The target is a ubiquitin-like domain-containing protein from Percomorphaceae.

Target sequence: MAVQLKVNGPRGEEKIIDLCDDEEQMKRITVLHLKKKIEHELRIIHDIRMVFRTQTLEESSLLSSYGIKHMSTIQTLLMLPGGHR

Starting minibinder sequence: SEEERIVRSFINRLMKVLRDVDRIIASKDPEGALKKVEENVKEVKRIEKEVRKADISKENKILQLGIVYNYLYLLGNVKELKEEQLAELLAQ

This is the structural model for those sequences.
């Protein structure tokens, strides 16, 4: 069964992303892999923070380690430095 | 342009909210954290009202409102986390 994620882009874009073909494939997918896919599909040129519920996702971690499943919502937020002052 | 300046101002205020969220999530004081969630929800709702009234394109309003609702969604999740932490603390 195909695994899809709902992605809220950093400027309010909503998109359903086809992640992989089944749950076994999903167990091998890292946060970094998903990040690159989101950046490509949403044409994001700035760094982003990816969040599931209240957890910021670490790039080297597997998606499954956060309990992310089919149609989970992934939020993306711009990683801009704090104000200079 | 003036429109770009207005939009950047909204984004800057939302970035401050995000920094507050990080501090709230890390807080060891869930009752104080819940007060800060409420303050940030009020600020994001103020931003929403200002976006609706702003002299910017309809397209930009739709985009900025989408960002606003994304932040309200996040704040809701943080509120639930801190409510659970407070209940756990009070049960000790």
């Amino acid at each position: 069964m195909a695994v899809q994620l709902k992605v809220n882009g950093p400027r309010g874009e909503e998109k359903i992303i086809d992640l992989c073909d089944d749950e076994e494939q999903m167990k091998r997918i890292t946060v970094l892999h998903l990040k690159k896919k989101i950046e490509h599909e949403l044409r994001i040129i700035h760094d982003i923070r990816m969040v599931f519920r209240t957890q910021t996702l670490e790039e080297s971690s597997l998606l499954s380690s956060y309990g992310i499943k089919h149609m989970s919502t992934i939020q993306t937020l711009l990683m801009l430095p704090g104000g200079h002052r | 342009s003036e429109e770009e300046r207005i939009v950047r101002s909204f984004i800057n205020r939302l970035m401050k909210v995000l920094r507050d969220v990080d501090r709230i999530i890390a807080s060891k004081d869930p009752e104080g954290a819940l007060k800060k969630v409420e303050e940030n929800v009020k600020e994001v709702k103020r931003i929403e009202k200002e976006v609706r009234k702003a002299d910017i394109s309809k397209e930009n309003k739709i985009l900025q409102l989408g960002i606003v609702y994304n932040y309200l969604y996040l704040l809701g999740n943080v509120k639930e986390l801190k409510e659970e932490q407070l209940a756990e603390l009070l049960a000790q």

All structures and binding outcomes described here are computed predictions, not measurements.

## Round 1: E80W

E80, on the binder's third helix, only grazes target R53. How does E80W fare against the starting design, which is the first baseline?

It is predicted to fare far worse and is dropped. No reliable bound arrangement emerges, and so slight an original contact does not explain so large a loss.

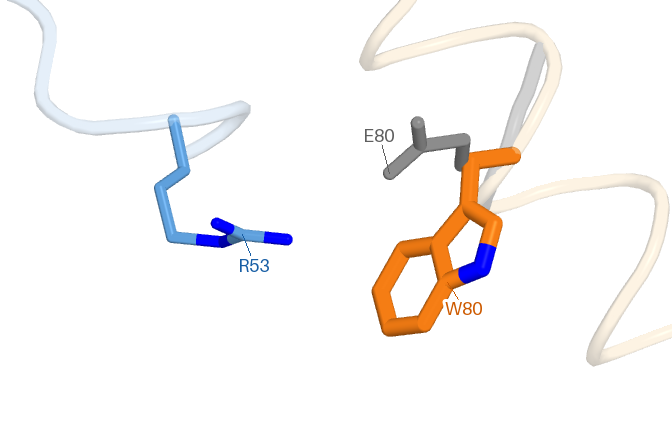
E80W overlaid on the baseline pose beside target R53, with the old side chain gray, the new one orange and target residues blue. Each close-up shows one of several predicted models, with close polar atoms joined by dashes; the discussion ignores those that don't recur across predictions.

## Round 2: G66H

Binder G66, on helix 3, brushes target G12. Is binding enhanced by G66H?

No, predicted binding is diminished, so glycine stays. The variant cannot be placed on the target with confidence. Glycine has no side chain, and there may be too little room here for a ring.

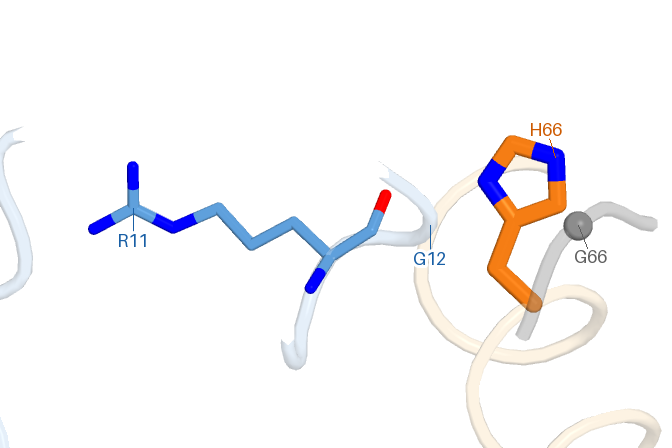
G66H with target R11 and G12.

## Round 3: N70W and L74Q

On binder helix 3, N70 makes a backbone hydrogen bond to target Q75, while L74 lightly touches target V51, R53, Q75 and L77. True or false: N70W with L74Q makes a weaker binder?

True, the pair is predicted to weaken binding and is set aside. The modelled complex is uncertain. A bulky tryptophan or the loss of a nonpolar leucine could be responsible, but the two effects cannot be separated.

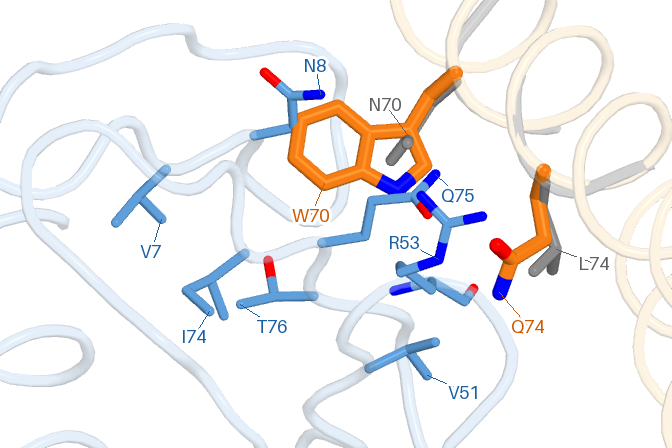
N70W and L74Q overlaid on the baseline pose, with target V7, N8, V51, R53, I74, Q75 and T76.

## Round 4: V78N

Binder V78, on helix 3, just reaches target T54. Does V78N make the binder stickier?

No, it is computed to be much less sticky, and valine stays. No convincing complex forms in the prediction. Asparagine is polar and a poor helix former, so it may unsettle the binder's own packing.

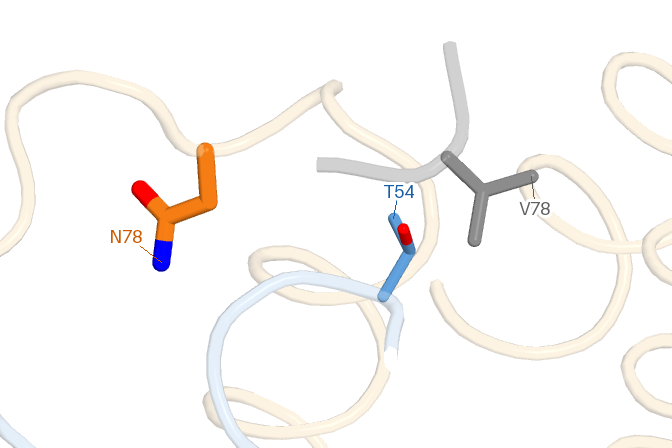
V78N overlaid on the baseline pose beside target T54.

## Round 5: N70A and Y73E

Binder N70 and Y73, on helix 3, both meet target Q75, the first through a backbone hydrogen bond and the second by packing. Should I expect N70A with Y73E to boost binding?

No, expect a decline, which leaves the baseline unchanged. The binder's placement becomes unclear. Removing an amide and an aromatic ring together may loosen its hold around target Q75, though neither mutation can be blamed alone.

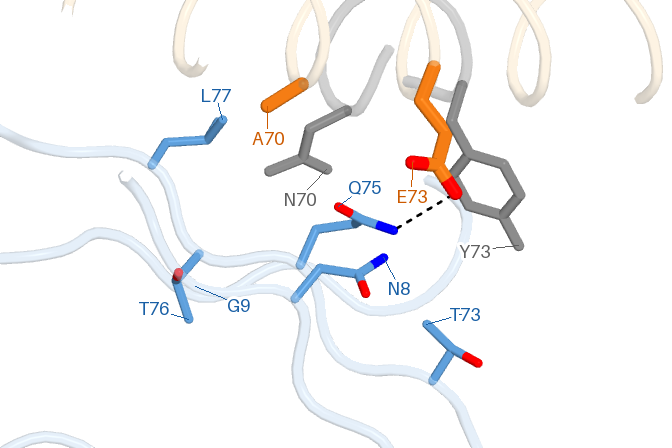
N70A and Y73E with target N8, G9, T73, Q75, T76 and L77.

## Round 6: Y69K

Binder Y69, on helix 3, has no consistent contact with the target. How does Y69K compare with the baseline?

It is predicted to fare better and is carried forward. The lysine hydrogen-bonds to the backbone of target G12, and binder Y73 gains packing against target T73. A flexible side chain ending in an amine can probably reach a backbone oxygen that the stiffer tyrosine cannot. Its positive charge may also suit nearby target E14.

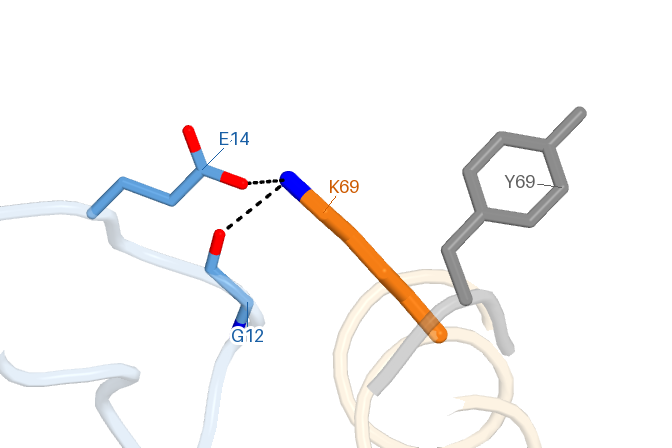
Y69K with target G12 and E14.

## Round 7: I11Y

Binder I11, on helix 1, rests against L80 in a target loop. Does I11Y enhance binding?

Yes, modelled binding is enhanced, and I11Y joins Y69K in the baseline. Tyrosine keeps the packing against target L80 and adds a hydrogen bond to its backbone, while binder I67 picks up target R11. The likely advantage is that one side chain now offers both a nonpolar face and a polar tip.

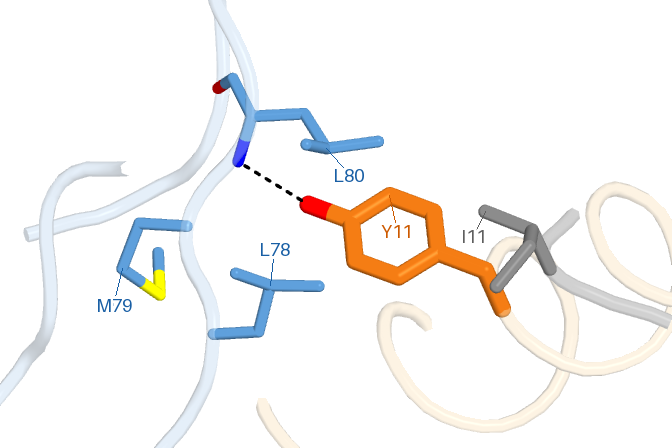
I11Y with target L78, M79 and L80.

## Round 8: L18I

Binder L18, on helix 1, nestles against target R49, L77 and M79. Is it true that L18I weakens binding?

It is true: predicted binding becomes much weaker, so leucine stays. Isoleucine still meets target R49 and L77 but misses M79. Binder M15 also loses target M79, and binder I67 loses target R11, although binder N70 gains a hydrogen bond to the backbone of target T76. Branching closer to the backbone probably spoils the fit, despite the similar chemistry.

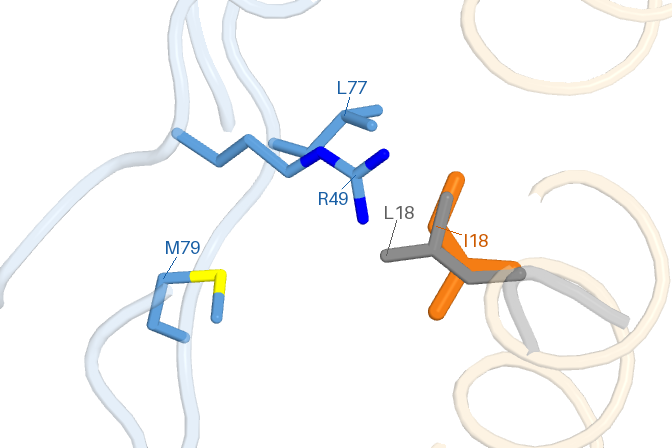
L18I with target R49, L77 and M79.

## Round 9: D22Y and Y71M

Binder D22, on helix 1, forms a salt bridge with target R49, and binder Y71, on helix 3, lies against target L77. Do D22Y and Y71M together make the binder stickier?

Yes, it is predicted to be stickier, and both mutations enter the baseline. The new tyrosine hydrogen-bonds to target R49 and T56, while the methionine only skims target L77. Binder L63 and I67 gain packing with target L78, binder I62 replaces I67 against target R11, and binder L18 loses target R49. Tyrosine's longer reach or the repacking of helix 3 may help, but neither mutation is tested alone.

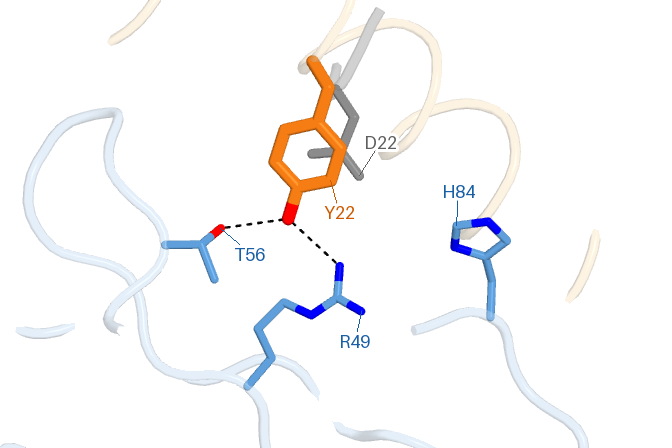
D22Y with target R49, T56 and H84.

## Round 10: R19L and G66Y

Binder R19, on helix 1, makes no lasting target contact, and binder G66 grazes target P10, R11 and G12. How does the combination of R19L and G66Y fare?

It fares far worse in the prediction and is discarded. No dependable binding arrangement is found. Crowding by a ring at position 66 would agree with G66H, though R19L may contribute.

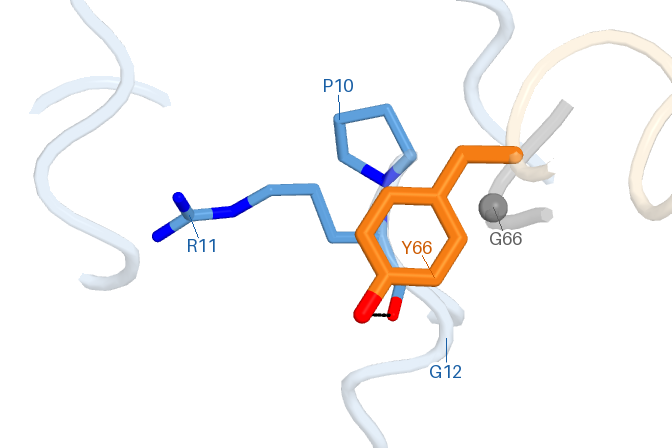
G66Y with target P10, R11 and G12.

## Round 11: Y73I

Binder Y73 lies across T73 and Q75 on a target strand. Is binding enhanced by Y73I?

No, computed binding is essentially unaltered, and the baseline keeps tyrosine. Isoleucine holds on to target Q75 but loses T73. Meanwhile, target R53 gains a hydrogen bond with binder N77 and a salt bridge with binder E80. These changes may offset each other, and the aromatic ring seems dispensable.

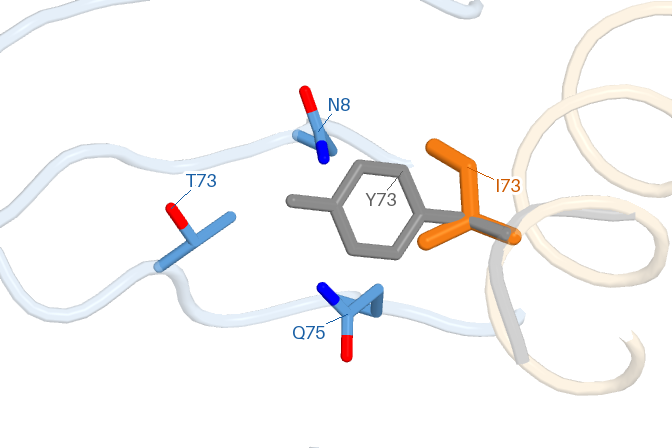
Y73I with target N8, T73 and Q75.

## Round 12: R8Y

Binder R8, on helix 1, hydrogen-bonds to the backbone of target P81. Should I expect a boost from R8Y?

No, expect about the same binding, so arginine remains. Tyrosine preserves that bond and adds packing against target L80, P81 and G83. Extra contact near the end of the target chain may be worth little if that stretch is flexible.

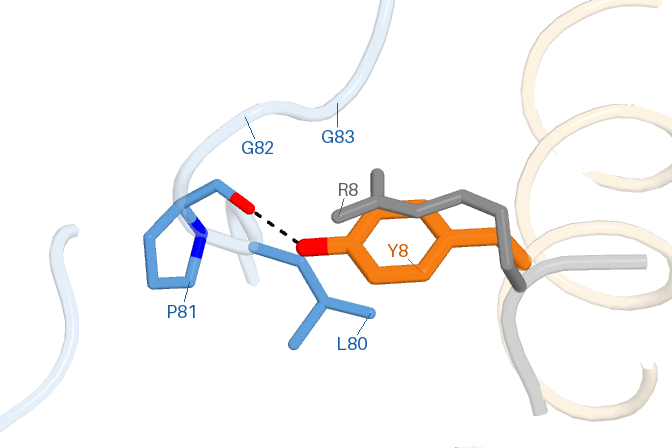
R8Y with target L80, P81, G82 and G83.

## Round 13: N77Q

Binder N77, on helix 3, leans on target R53 and hydrogen-bonds to its backbone. True or false: N77Q weakens binding?

True, predicted binding falls sharply, and the mutation is rejected. Glutamine still touches target R53 but loses the backbone bond. Packing also disappears between binder K69 and target E14, and between binder N70 and target T76. One extra carbon probably carries the amide out of position and nudges the helix.

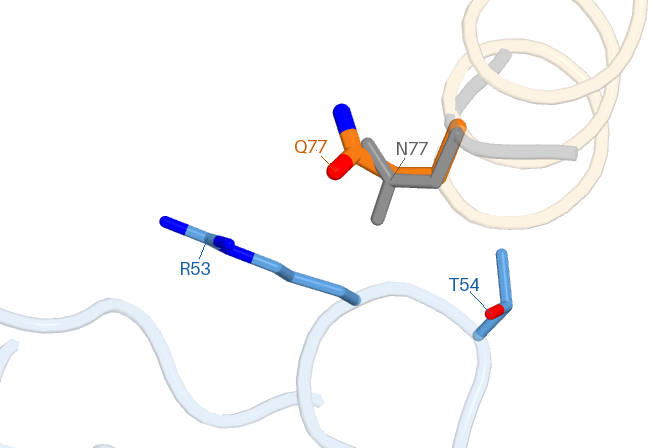
N77Q with target R53 and T54.

## Round 14: N77L

Does N77L, which replaces that same asparagine bonded to the backbone of target R53, make the binder stickier?

No, it is modelled as far less sticky, and asparagine is retained. The variant has no well-defined place on the target. Leucine is close in size, but its side chain cannot hydrogen-bond, which suggests that filling the space is not enough.

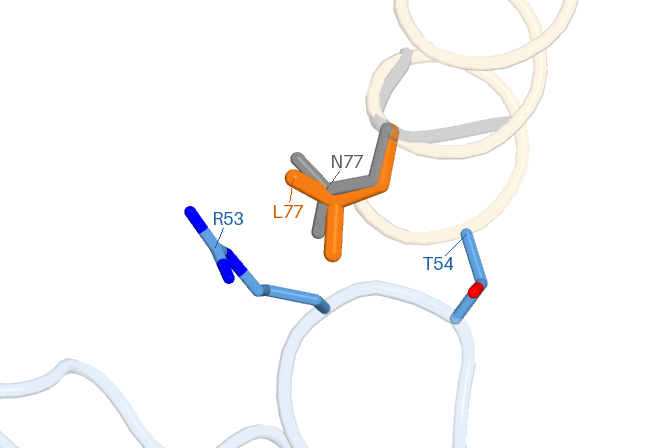
N77L overlaid on the baseline pose, with target R53 and T54.

## Round 15: N77Y and V78M

Binder N77 holds target R53, while its neighbor V78 brushes target T54. Are N77Y and V78M together likely to boost binding?

No, a steep decline is predicted, and neither is kept. Tyrosine rests on target R53 and T54, methionine scarcely reaches T54, and binder L74 gains packing with target Q75. The bond to the target R53 backbone is again missing, a plausible cause, although V78M may share the responsibility.

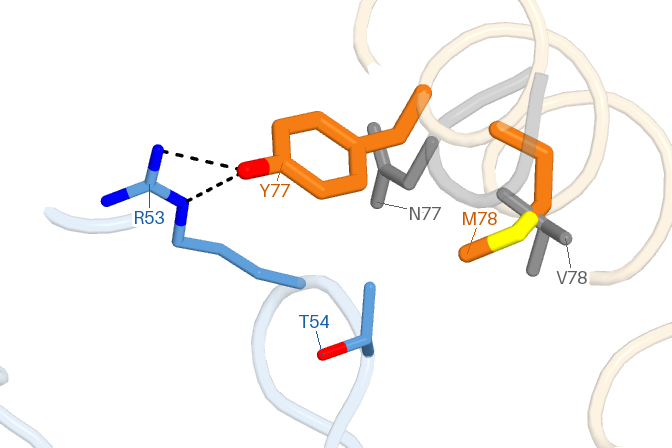
N77Y and V78M with target R53 and T54.

## Round 16: I67V and L74K

On binder helix 3, I67 sits against target L78, and L74 skims target V51, R53 and T54. How do I67V and L74K together compare with the baseline?

They are predicted to fare far worse, so the baseline stands. The bound structure is too uncertain to read. Valine may shorten a useful nonpolar contact, or lysine may bring an unwelcome positive charge near target R53.

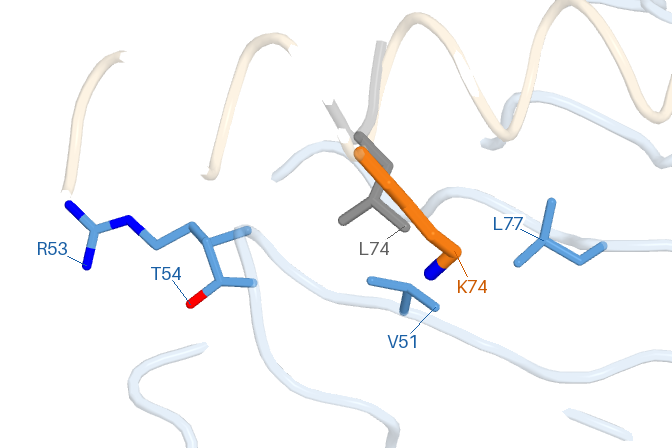
L74K overlaid on the baseline pose, with target V51, R53, T54 and L77.

## Round 17: L18K

In the current baseline, binder L18 presses against target L77. Does L18K enhance binding?

No, predicted binding is greatly diminished, and leucine is kept. The binder cannot be reliably positioned. A charged group probably suits this nonpolar contact poorly, and together with L18I the result suggests that both shape and hydrophobicity matter.

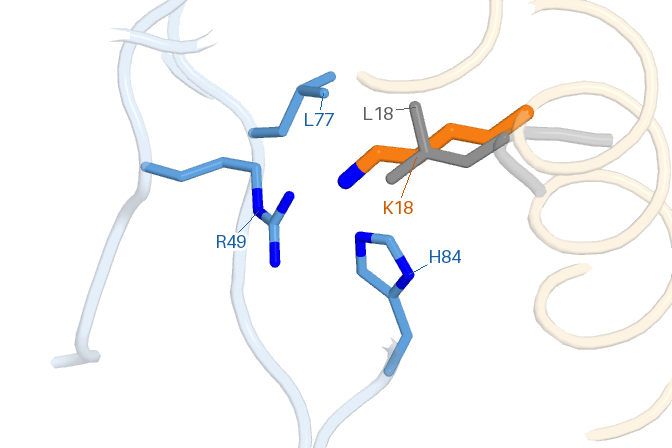
L18K with target R49, L77 and H84.

## The best design

Which design ranks highest? It is the baseline from round 9, carrying I11Y, D22Y, Y69K and Y71M. It is predicted to bind far better than the start, and its interface is modelled with confidence.

Final sequence: SEEERIVRSFYNRLMKVLRDVYRIIASKDPEGALKKVEENVKEVKRIEKEVRKADISKENKILQLGIVKNMLYLLGNVKELKEEQLAELLAQ

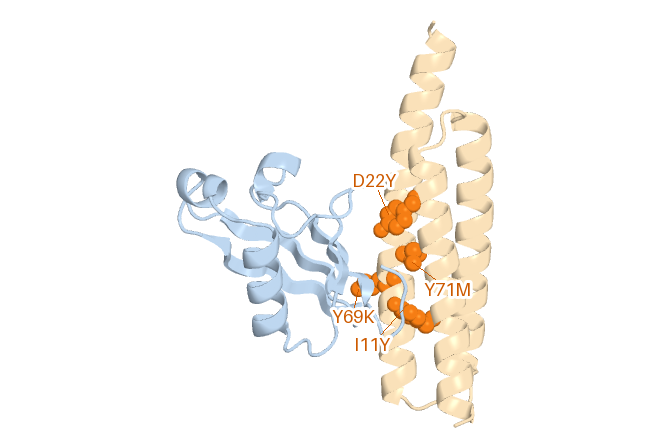
The whole final complex, with the target pale blue, the binder pale orange and the side chains that differ from the start as orange spheres.

## What does this target want from a binder?

On binder helix 1, the predictions favor tyrosine at 11, which packs against the target loop around L80 and bonds to its backbone, and leucine at 18 against target L77. Tyrosine at 22 reaches target R49 and T56, though its benefit is seen only together with Y71M. Position 8 accepts arginine or tyrosine, both of which bond to the backbone of target P81.

On helix 3, they favor polar side chains that reach the target's backbone. Lysine at 69 bonds to target G12 and forms a salt bridge with E14. Asparagine at 70 bonds to the backbone of target G9 and T76, as well as to Q75, and asparagine at 77 bonds to the backbone of target R53. Nonpolar packing surrounds these bonds: binder I62, L63 and I67 cover target R11 and L78, tyrosine or isoleucine at 73 meets target Q75, and binder L81 joins I25 of helix 1 against target T54.

The predictions argue against replacing binder L18 or N77, even with close relatives, and against a ring at 66, asparagine at 78 or tryptophan at 80. Polar residues at 74, glutamate at 73 and replacements at 70 also look unfavorable, although that evidence comes only from paired mutations.